The target is an Hsp20/alpha crystallin family protein from Chloroflexota, possibly a single domain of it. The site combines a strand surface of hydrophobic and charged side chains with nearby loops and a short helical stretch.

Target sequence: MSMYIKPYTRYHNHPVYRWNNVETDVHVPLDVIVEDDAYVIEMIVPGLEPDEVEIEIVEKTIIVQGEFKAADEDVTFLRKERPTGKFRRVIRLPKSLDMEKSEASLRKGILSLRVPVAEEALPKTIKIKTK

Starting minibinder, 75 residues: PPRILSYYELISILDDFMYIMIKYKGKKEKYDVIYEFFKKLYEKGYMEQILDFIKQNNLDEEQYDIFKKYYKLFQ

A model of the two together, with the target as the first chain:
Amino acid sequence: MSMYIKPYTRYHNHPVYRWNNVETDVHVPLDVIVEDDAYVIEMIVPGLEPDEVEIEIVEKTIIVQGEFKAADEDVTFLRKERPTGKFRRVIRLPKSLDMEKSEASLRKGILSLRVPVAEEALPKTIKIKTK
Amino acid sequence: PPRILSYYELISILDDFMYIMIKYKGKKEKYDVIYEFFKKLYEKGYMEQILDFIKQNNLDEEQYDIFKKYYKLFQ
């Protein structure tokens, strides 16, 4: 029996797409709230702990991912309606973001992420000089 | 005719596209991943629904142009 090896199948075998129904990614609703100098993201992530949610901020983009774990044991379901599986949200915002001053909290199943606008992307007030 | 995608399925597809654009930025395999992403969308017949969704919701015009470019590529 010979093994088949594709030269670049490592990247081909990496699951990237969840829309094809083969991957059971969970959709997580969110709101984006606009403040004067920041964006606030609120996501519904019931049952997750802070160390079970990954947040990445790159330029104007926020990536939030995690997993609602399935049952660990051999469980027989009479009914299974709770979504389980991985989730990923990618939010692109109009202005550059300040990752270093960003803050996140998780309370009562709601992830709240406050992401300040980068200082260079804020409006500046220019004083008119009367010389 | 292809299945009617829900709002959340359309959002999920756009999220996946943006994820690819971020994570494969500057990598050799970026084109292959993007090509396969759009090939699958095209084979499922979803391209027009996504293009309409982007346009109807006044989303990123550059994103619309990219999706339209790949839609034409596979026709």
């Amino acid at each position: 029996m010979s093994m088949y090896i594709k030269p670049y199948t490592r990247y081909h075998n990496h699951p990237v797409y969840r829309w094809n129904n083969v991957e059971t990614d969970v959709h997580v609703p969110l709101d984006v709230i606009v403040e004067d100098d920041a964006y606030v993201i609120e996501m519904i992530v019931p049952g997750l702990e802070p160390d079970e949610v990954e947040i990445e901020i790159v330029e104007k983009t926020i990536i939030v991912q995690g997993e609602f774990k399935a049952a660990d044991e051999d469980v027989t379901f009479l009914r299974k309606e709770r979504p389980t599986g991985k989730f990923r949200r990618v939010i692109r915002l109009p202005k550059s973001l300040d990752m270093e001053k960003s803050e996140a909290s998780l309370r009562k199943g709601i992830l709240s992420l406050r992401v300040p606008v980068a200082e260079e992307a804020l409006p500046k007030t220019i004083k008119i000089k009367t010389k | 005719p292809p299945r009617i995608l829900s709002y959340y399925e359309l959002i999920s597809i756009l999220d996946d596209f943006m994820y690819i654009m971020i994570k494969y930025k500057g990598k050799k395999e970026k084109y292959d991943v993007i090509y396969e992403f759009f090939k699958k969308l095209y084979e499922k017949g979803y391209m027009e629904q996504i293009l309409d969704f982007i346009k109807q919701n006044n989303l990123d015009e550059e994103q619309y142009d990219i999706f339209k470019k790949y839609y034409k590529l596979f026709q």

All structures and effects here come from computation, with no experimental measurement. Each round mutates the template, the best binder so far. Target residues are always labelled as such; all others are the binder's.

## Round 1

In p.Lys23Arg/p.Leu41Gln, Lys23 of helix 1 starts out salt-bridged to target Glu56, and Leu41 of helix 2 rests on target Trp19. The variant ties with the template in silico and is not kept. Arg23 preserves the bridge, Gln41 has no stable contact, and Tyr24 gains target Tyr17. Either positive side chain seems acceptable at 23.

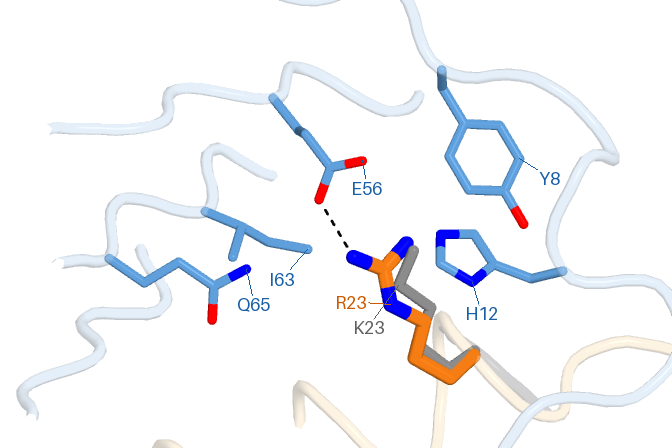
p.Lys23Arg near target Glu56, with the old binder overlaid on the new pose (old side chain gray, new orange, target residues blue). Here and below, any dashes link polar atoms that lie close in one sampled model; the description keeps to bonds found in a majority of the models.

## Round 2

The mutations p.Ser12Gln/p.Ile22Val both fall in helix 1, where Ser12 has no lasting contact and Ile22 lies against target Thr61 and Ile63. This pair outperforms the template in silico and replaces it. Gln12 grazes target Arg18 and Arg88, while Val22 adds target Val58 to the isoleucine's contacts. The smaller branched side chain may sit better on the strands, though either mutation could be responsible.

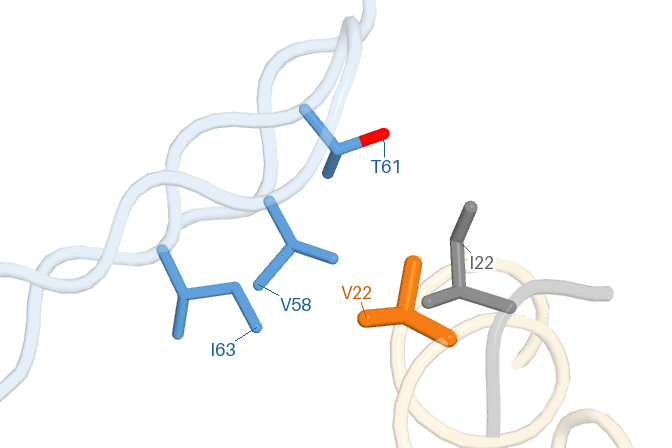
p.Ile22Val beside target Val58, Thr61 and Ile63.

## Round 3

Next is p.Asp15Ile/p.Leu41Trp. Asp15, in helix 1, packs against target Arg89 and Val90, salt-bridging the former and hydrogen-bonding to the latter's backbone; Leu41 touches target Trp19. In silico, the variant underperforms by a wide margin. It cannot be placed reliably on the target. Isoleucine can make neither of the aspartate's polar bonds, a likely cause, though bulky Trp41 may contribute.

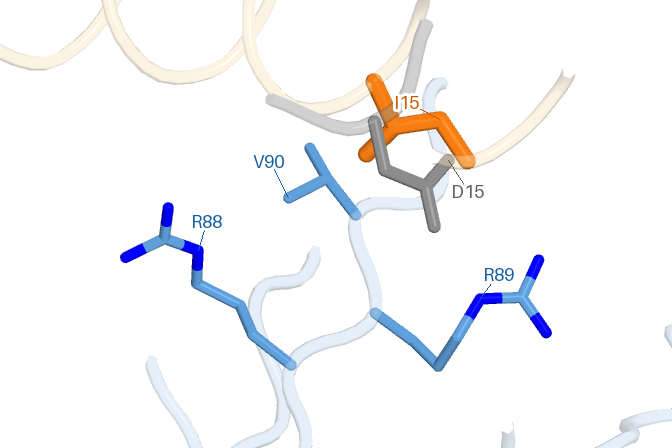
p.Asp15Ile overlaid on the earlier pose, by target Arg88, Arg89 and Val90.

## Round 4

With p.Met18Ala/p.Glu36Ser, helix 1 loses a methionine lying on target Val90 and Arg92, and helix 2 a glutamate that brushes target Tyr17. The result outperforms in silico and becomes the template. Ala18 keeps both contacts, the Ser36 backbone hydrogen-bonds to target Tyr17, and Gln12 bonds to the backbone of target Arg18. Smaller side chains may allow a closer approach, but their separate effects are unknown.

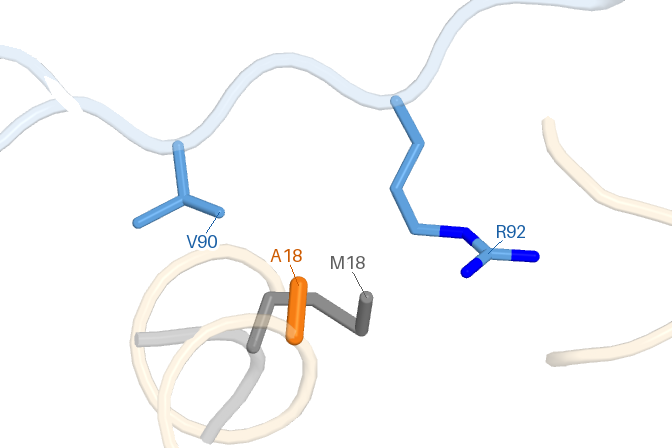
p.Met18Ala against target Val90 and Arg92.

## Round 5

Before p.Met21Leu/p.Gln63Ile, Met21 in helix 1 holds no steady contact, and Gln63 in helix 4 leans on target Arg92. The double mutant outperforms in silico and is carried forward as the template. Ile63 retains that contact, and Leu21 lightly touches the same arginine. Together they may give its aliphatic stem a better nonpolar surface.

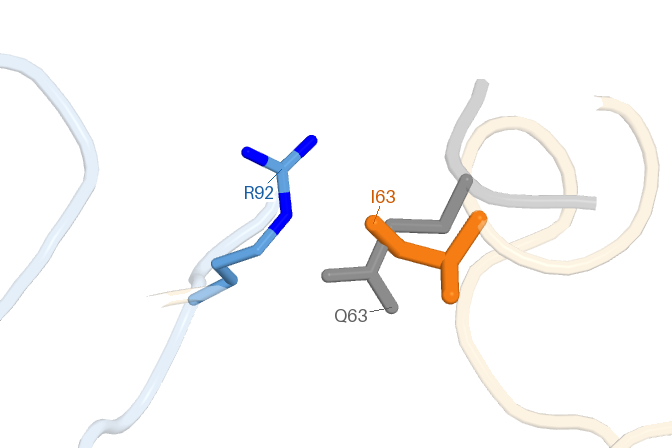
p.Gln63Ile next to target Arg92.

## Round 6

The pair p.Lys23Gln/p.Lys40Arg alters the lysine bridged to target Glu56 and a helix 2 lysine that skims target Tyr17 and Trp19. It underperforms in silico. The binder shifts, and neither new residue keeps a stable contact. Losing the positive charge at 23, which arginine preserved in round 1, is a plausible cause.

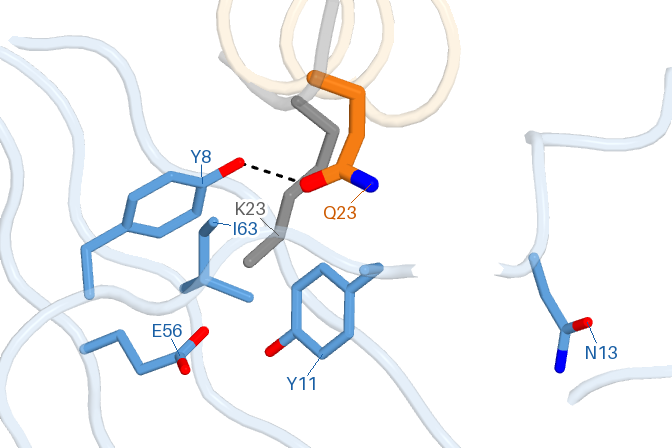
p.Lys23Gln near target Glu56 and Ile63.

## Round 7

In p.Asp16Gln/p.Asp60Tyr, both original residues form salt bridges: Asp16 of helix 1 with target Arg88, and loop residue Asp60 with target Arg92. The variant underperforms sharply in silico. Gln16 hydrogen-bonds to target Arg88 and touches target Val22, but Tyr60 finds no partner and Ile63 leaves target Arg92. In the shifted pose, Ile13 reaches target Val22 and Tyr46 bonds to target Glu23, apparently poor compensation for two charge pairs.

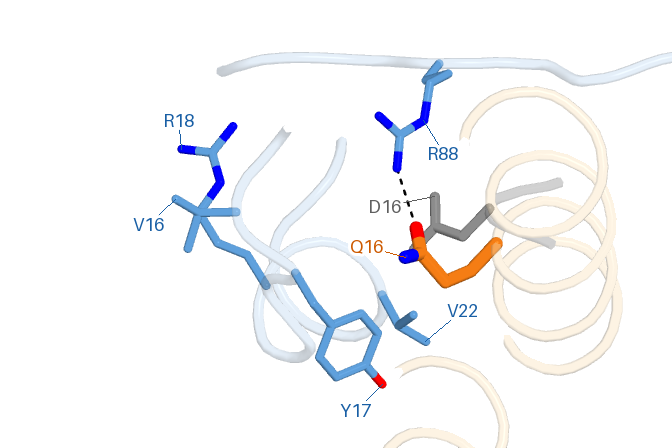
p.Asp16Gln with target Val22 and Arg88.

## Round 8

Here p.Gln12Leu/p.Lys25Tyr replaces Gln12, now at the fringe of target Glu23, Thr24 and Asp25, and loop residue Lys25, paired with target Glu59. In silico this underperforms the template. Leu12 settles on target Arg18 and Trp19, and the Tyr25 backbone bonds to target Arg10. The lost salt bridge may outweigh these additions.

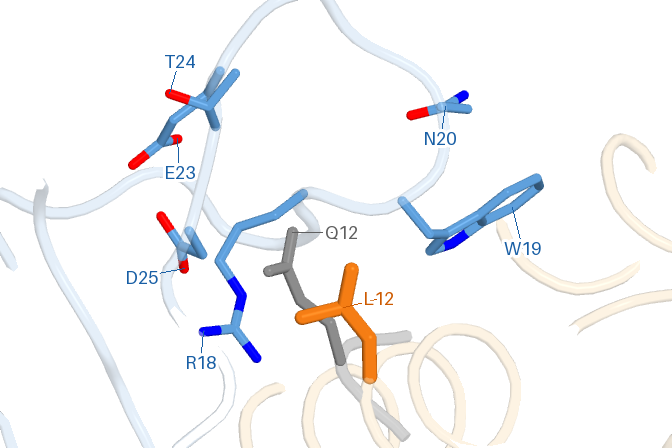
p.Gln12Leu among target Arg18, Trp19 and Glu23 to Asp25.

## Round 9

The combination p.Gln12Asn/p.Asp60Tyr shortens the glutamine bordering the target's acidic loop and replaces the aspartate bridged to target Arg92. It underperforms heavily in silico. Asn12 grazes target Asp25 and His27, and Arg3 pairs with target Glu23. As in round 7, Tyr60 and Ile63 both lack contact with target Arg92, suggesting that Asp60 secures this part of the interface.

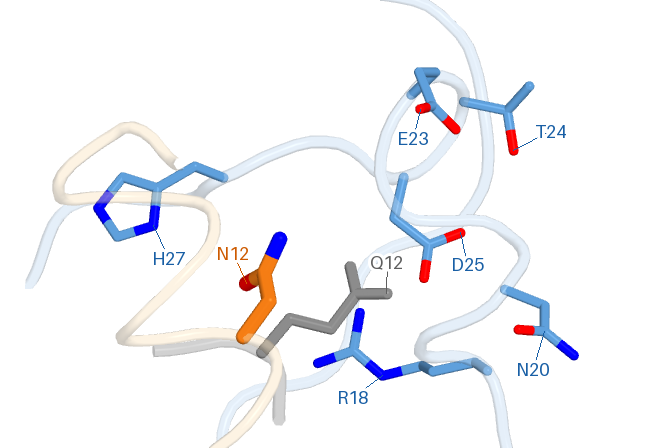
p.Gln12Asn near target Asp25 and His27.

## Round 10

For p.Asp15His/p.Glu29Lys, the starting points are Asp15, bonded to target Arg89 and Val90, and Glu29 of helix 2, with no regular contact. The mutant greatly underperforms in silico, and no dependable pose emerges. Histidine is polar but lacks the negative charge that probably matters here; the charge reversal at 29 may also count.

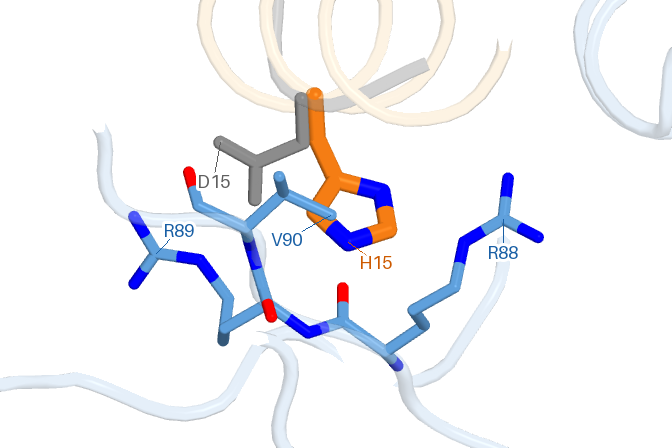
p.Asp15His overlaid on the earlier pose, by target Arg89 and Val90.

## Round 11

The mutations p.Arg3His/p.Lys40Ser change a loop arginine without a steady partner and the lysine skimming target Tyr17 and Trp19. Together they underperform in silico. The binder moves, His3 stays free, and Ser40 just reaches target Trp19. These small contact changes do not explain the result.

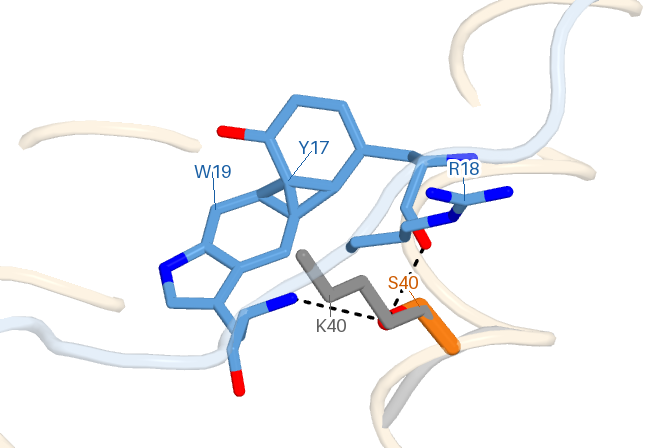
p.Lys40Ser near target Tyr17 and Trp19, with the old binder overlaid on the new pose.

## Round 12

In p.Asp15Ser/p.Glu62Thr, Asp15 is the partner of target Arg89 and Val90, and Glu62 of helix 4 salt-bridges target Arg92. The design underperforms severely in silico. Its placement is uncertain. Both hydroxyl side chains can hydrogen-bond, but neither offsets an arginine's charge, which probably costs two anchors.

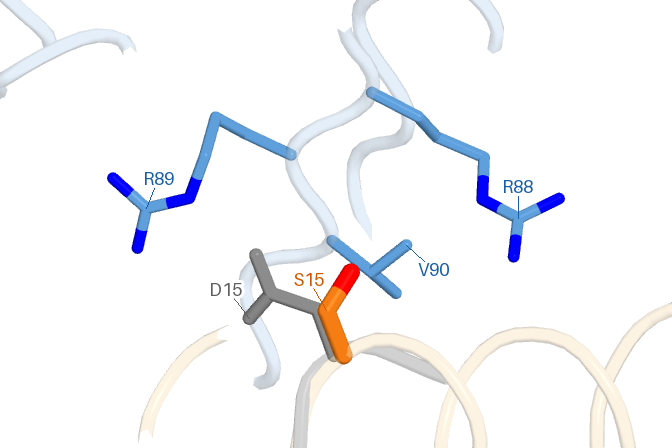
p.Asp15Ser overlaid on the earlier pose, by target Arg89 and Val90.

## Round 13

Both residues changed by p.Asp60Ser/p.Glu62Asp form salt bridges with target Arg92. A large gap opens in silico, with the variant underperforming. The pose shifts and both positions lose contact. Asp62 keeps its charge but may be too short, or may be displaced once Asp60 is gone.

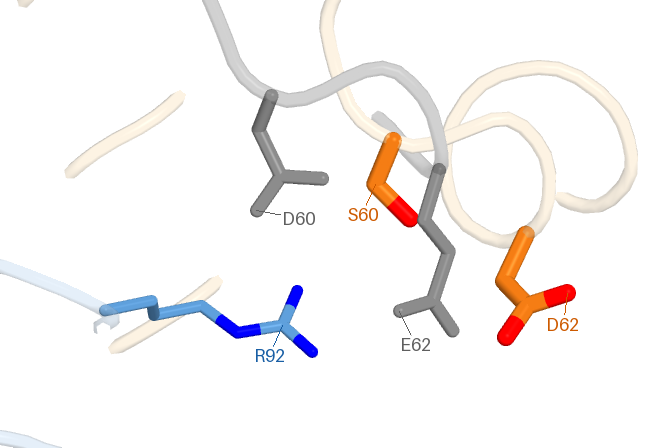
p.Asp60Ser/p.Glu62Asp around target Arg92.

## Round 14

With p.Asp15Tyr/p.Phe37Ile, the aspartate at target Arg89 and Val90 changes along with Phe37 of helix 2, which packs against target Tyr17 and bonds to it through its own backbone. This variant underperforms drastically in silico. No trustworthy pose is found. Tyrosine is neutral and bulky, so the missing carboxylate is again the suspect, although the Phe37 ring may matter too.

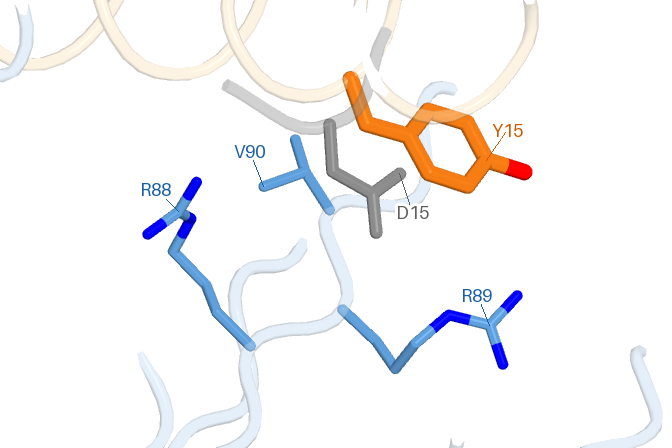
p.Asp15Tyr overlaid on the earlier pose, by target Arg89 and Val90.

## Round 15

The pair p.Tyr8Ser/p.Gln12Phe lies in helix 1, where Tyr8 rests on target His27 and Gln12 borders the acidic loop. It roughly matches the template in silico and is not adopted. Ser8 still touches target His27, now joined by Ile11, and Phe12 spreads across target Arg18, Val22, Asp25, Val26 and His27. One ring may compensate for the other, or this edge may contribute little.

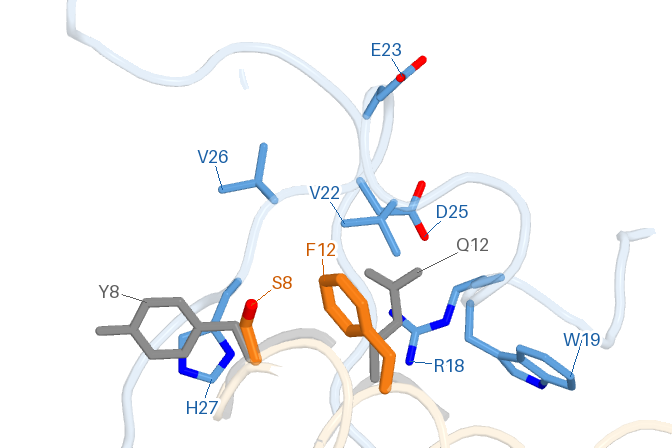
p.Tyr8Ser/p.Gln12Phe with target Arg18, Val22 and Asp25 to His27.

## Round 16

Before p.Tyr19Phe/p.Lys23Met, Tyr19 of helix 1 covers target Ile63, Arg88 and Val90, and Lys23 pairs with target Glu56. The variant underperforms in silico. Phe19 keeps those contacts and adds target His14, and Leu21 packs against target Arg92. Met23 only brushes target Tyr8, Arg10 and His12. As in round 6, the lost bridge is a likely cause, though the tyrosine hydroxyl is gone too.

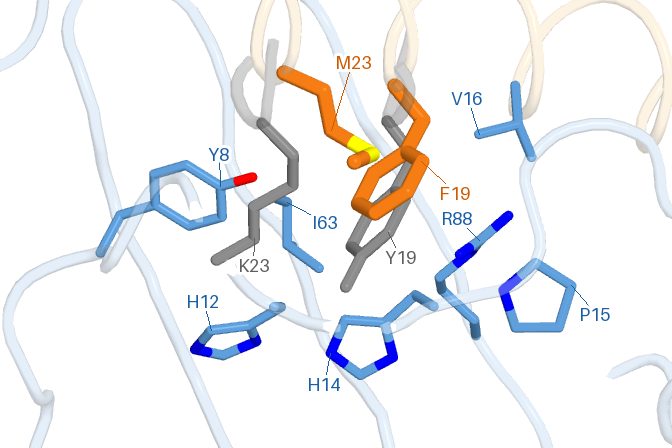
p.Tyr19Phe/p.Lys23Met with target Tyr8, His12, His14, Ile63 and Arg88.

## Round 17

In p.Tyr8His/p.Gln12Asn, the tyrosine on target His27 and the glutamine beside the acidic loop both become smaller. In silico, the pair underperforms. His8 stays on target His27, and Asn12 lightly touches target Val22 and Asp25. The contacts change too little to explain the decline.

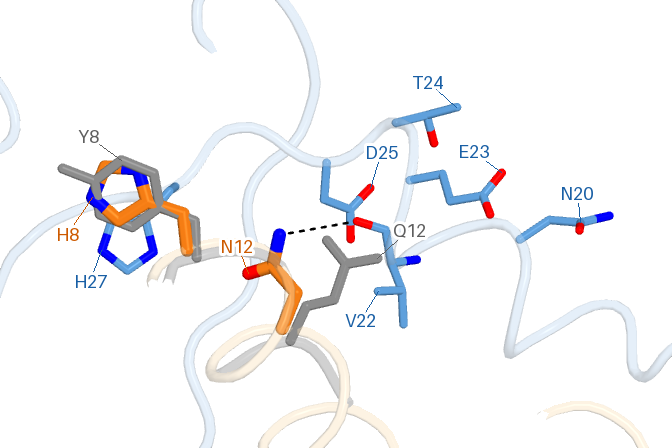
p.Tyr8His/p.Gln12Asn near target Val22, Asp25 and His27.

## The resulting design

The best design is the round 5 template, carrying p.Ser12Gln/p.Met18Ala/p.Met21Leu/p.Ile22Val/p.Glu36Ser/p.Gln63Ile. It far outperforms the starting binder in silico, with a confidently predicted interface.

Final sequence: PPRILSYYELIQILDDFAYILVKYKGKKEKYDVIYSFFKKLYEKGYMEQILDFIKQNNLDEEIYDIFKKYYKLFQ

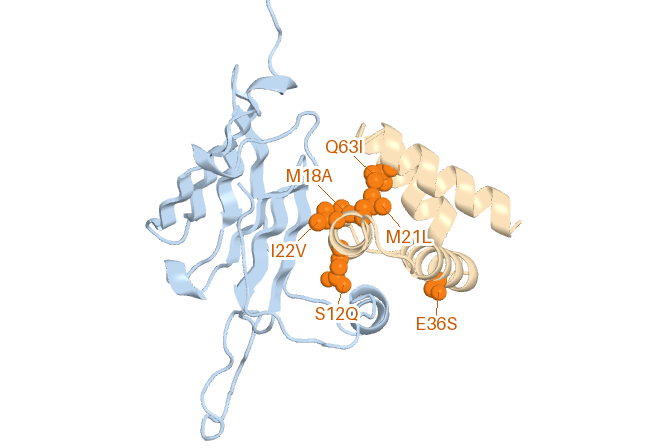
The final complex, with the target pale blue, the binder pale orange and side chains that differ from the start as orange spheres.

The predictions favor acids facing the target's strand arginines: Asp15 at target Arg89 and the Val90 backbone, Asp16 at target Arg88, and Asp60 and Glu62 at target Arg92. Every variant replacing Asp15 or Asp60 fares much worse, although each carries a second mutation. Positive charges suit the opposite side, with lysine or arginine at 23 for target Glu56 and Lys25 for target Glu59.

Between these charges, the models favor compact nonpolar packing: Ala18 on target Val90, Val22 on target Val58 and Thr61, and Ile63 with nearby Leu21 at target Arg92. Tyr19 covers target Ile63, Arg88 and Val90, Ile20 and Phe37 hold target Tyr17, and Tyr8 meets target His27. The predictions argue against trading salt bridges for neutral side chains or extra peripheral contacts, and against shortening the acids around target Arg92.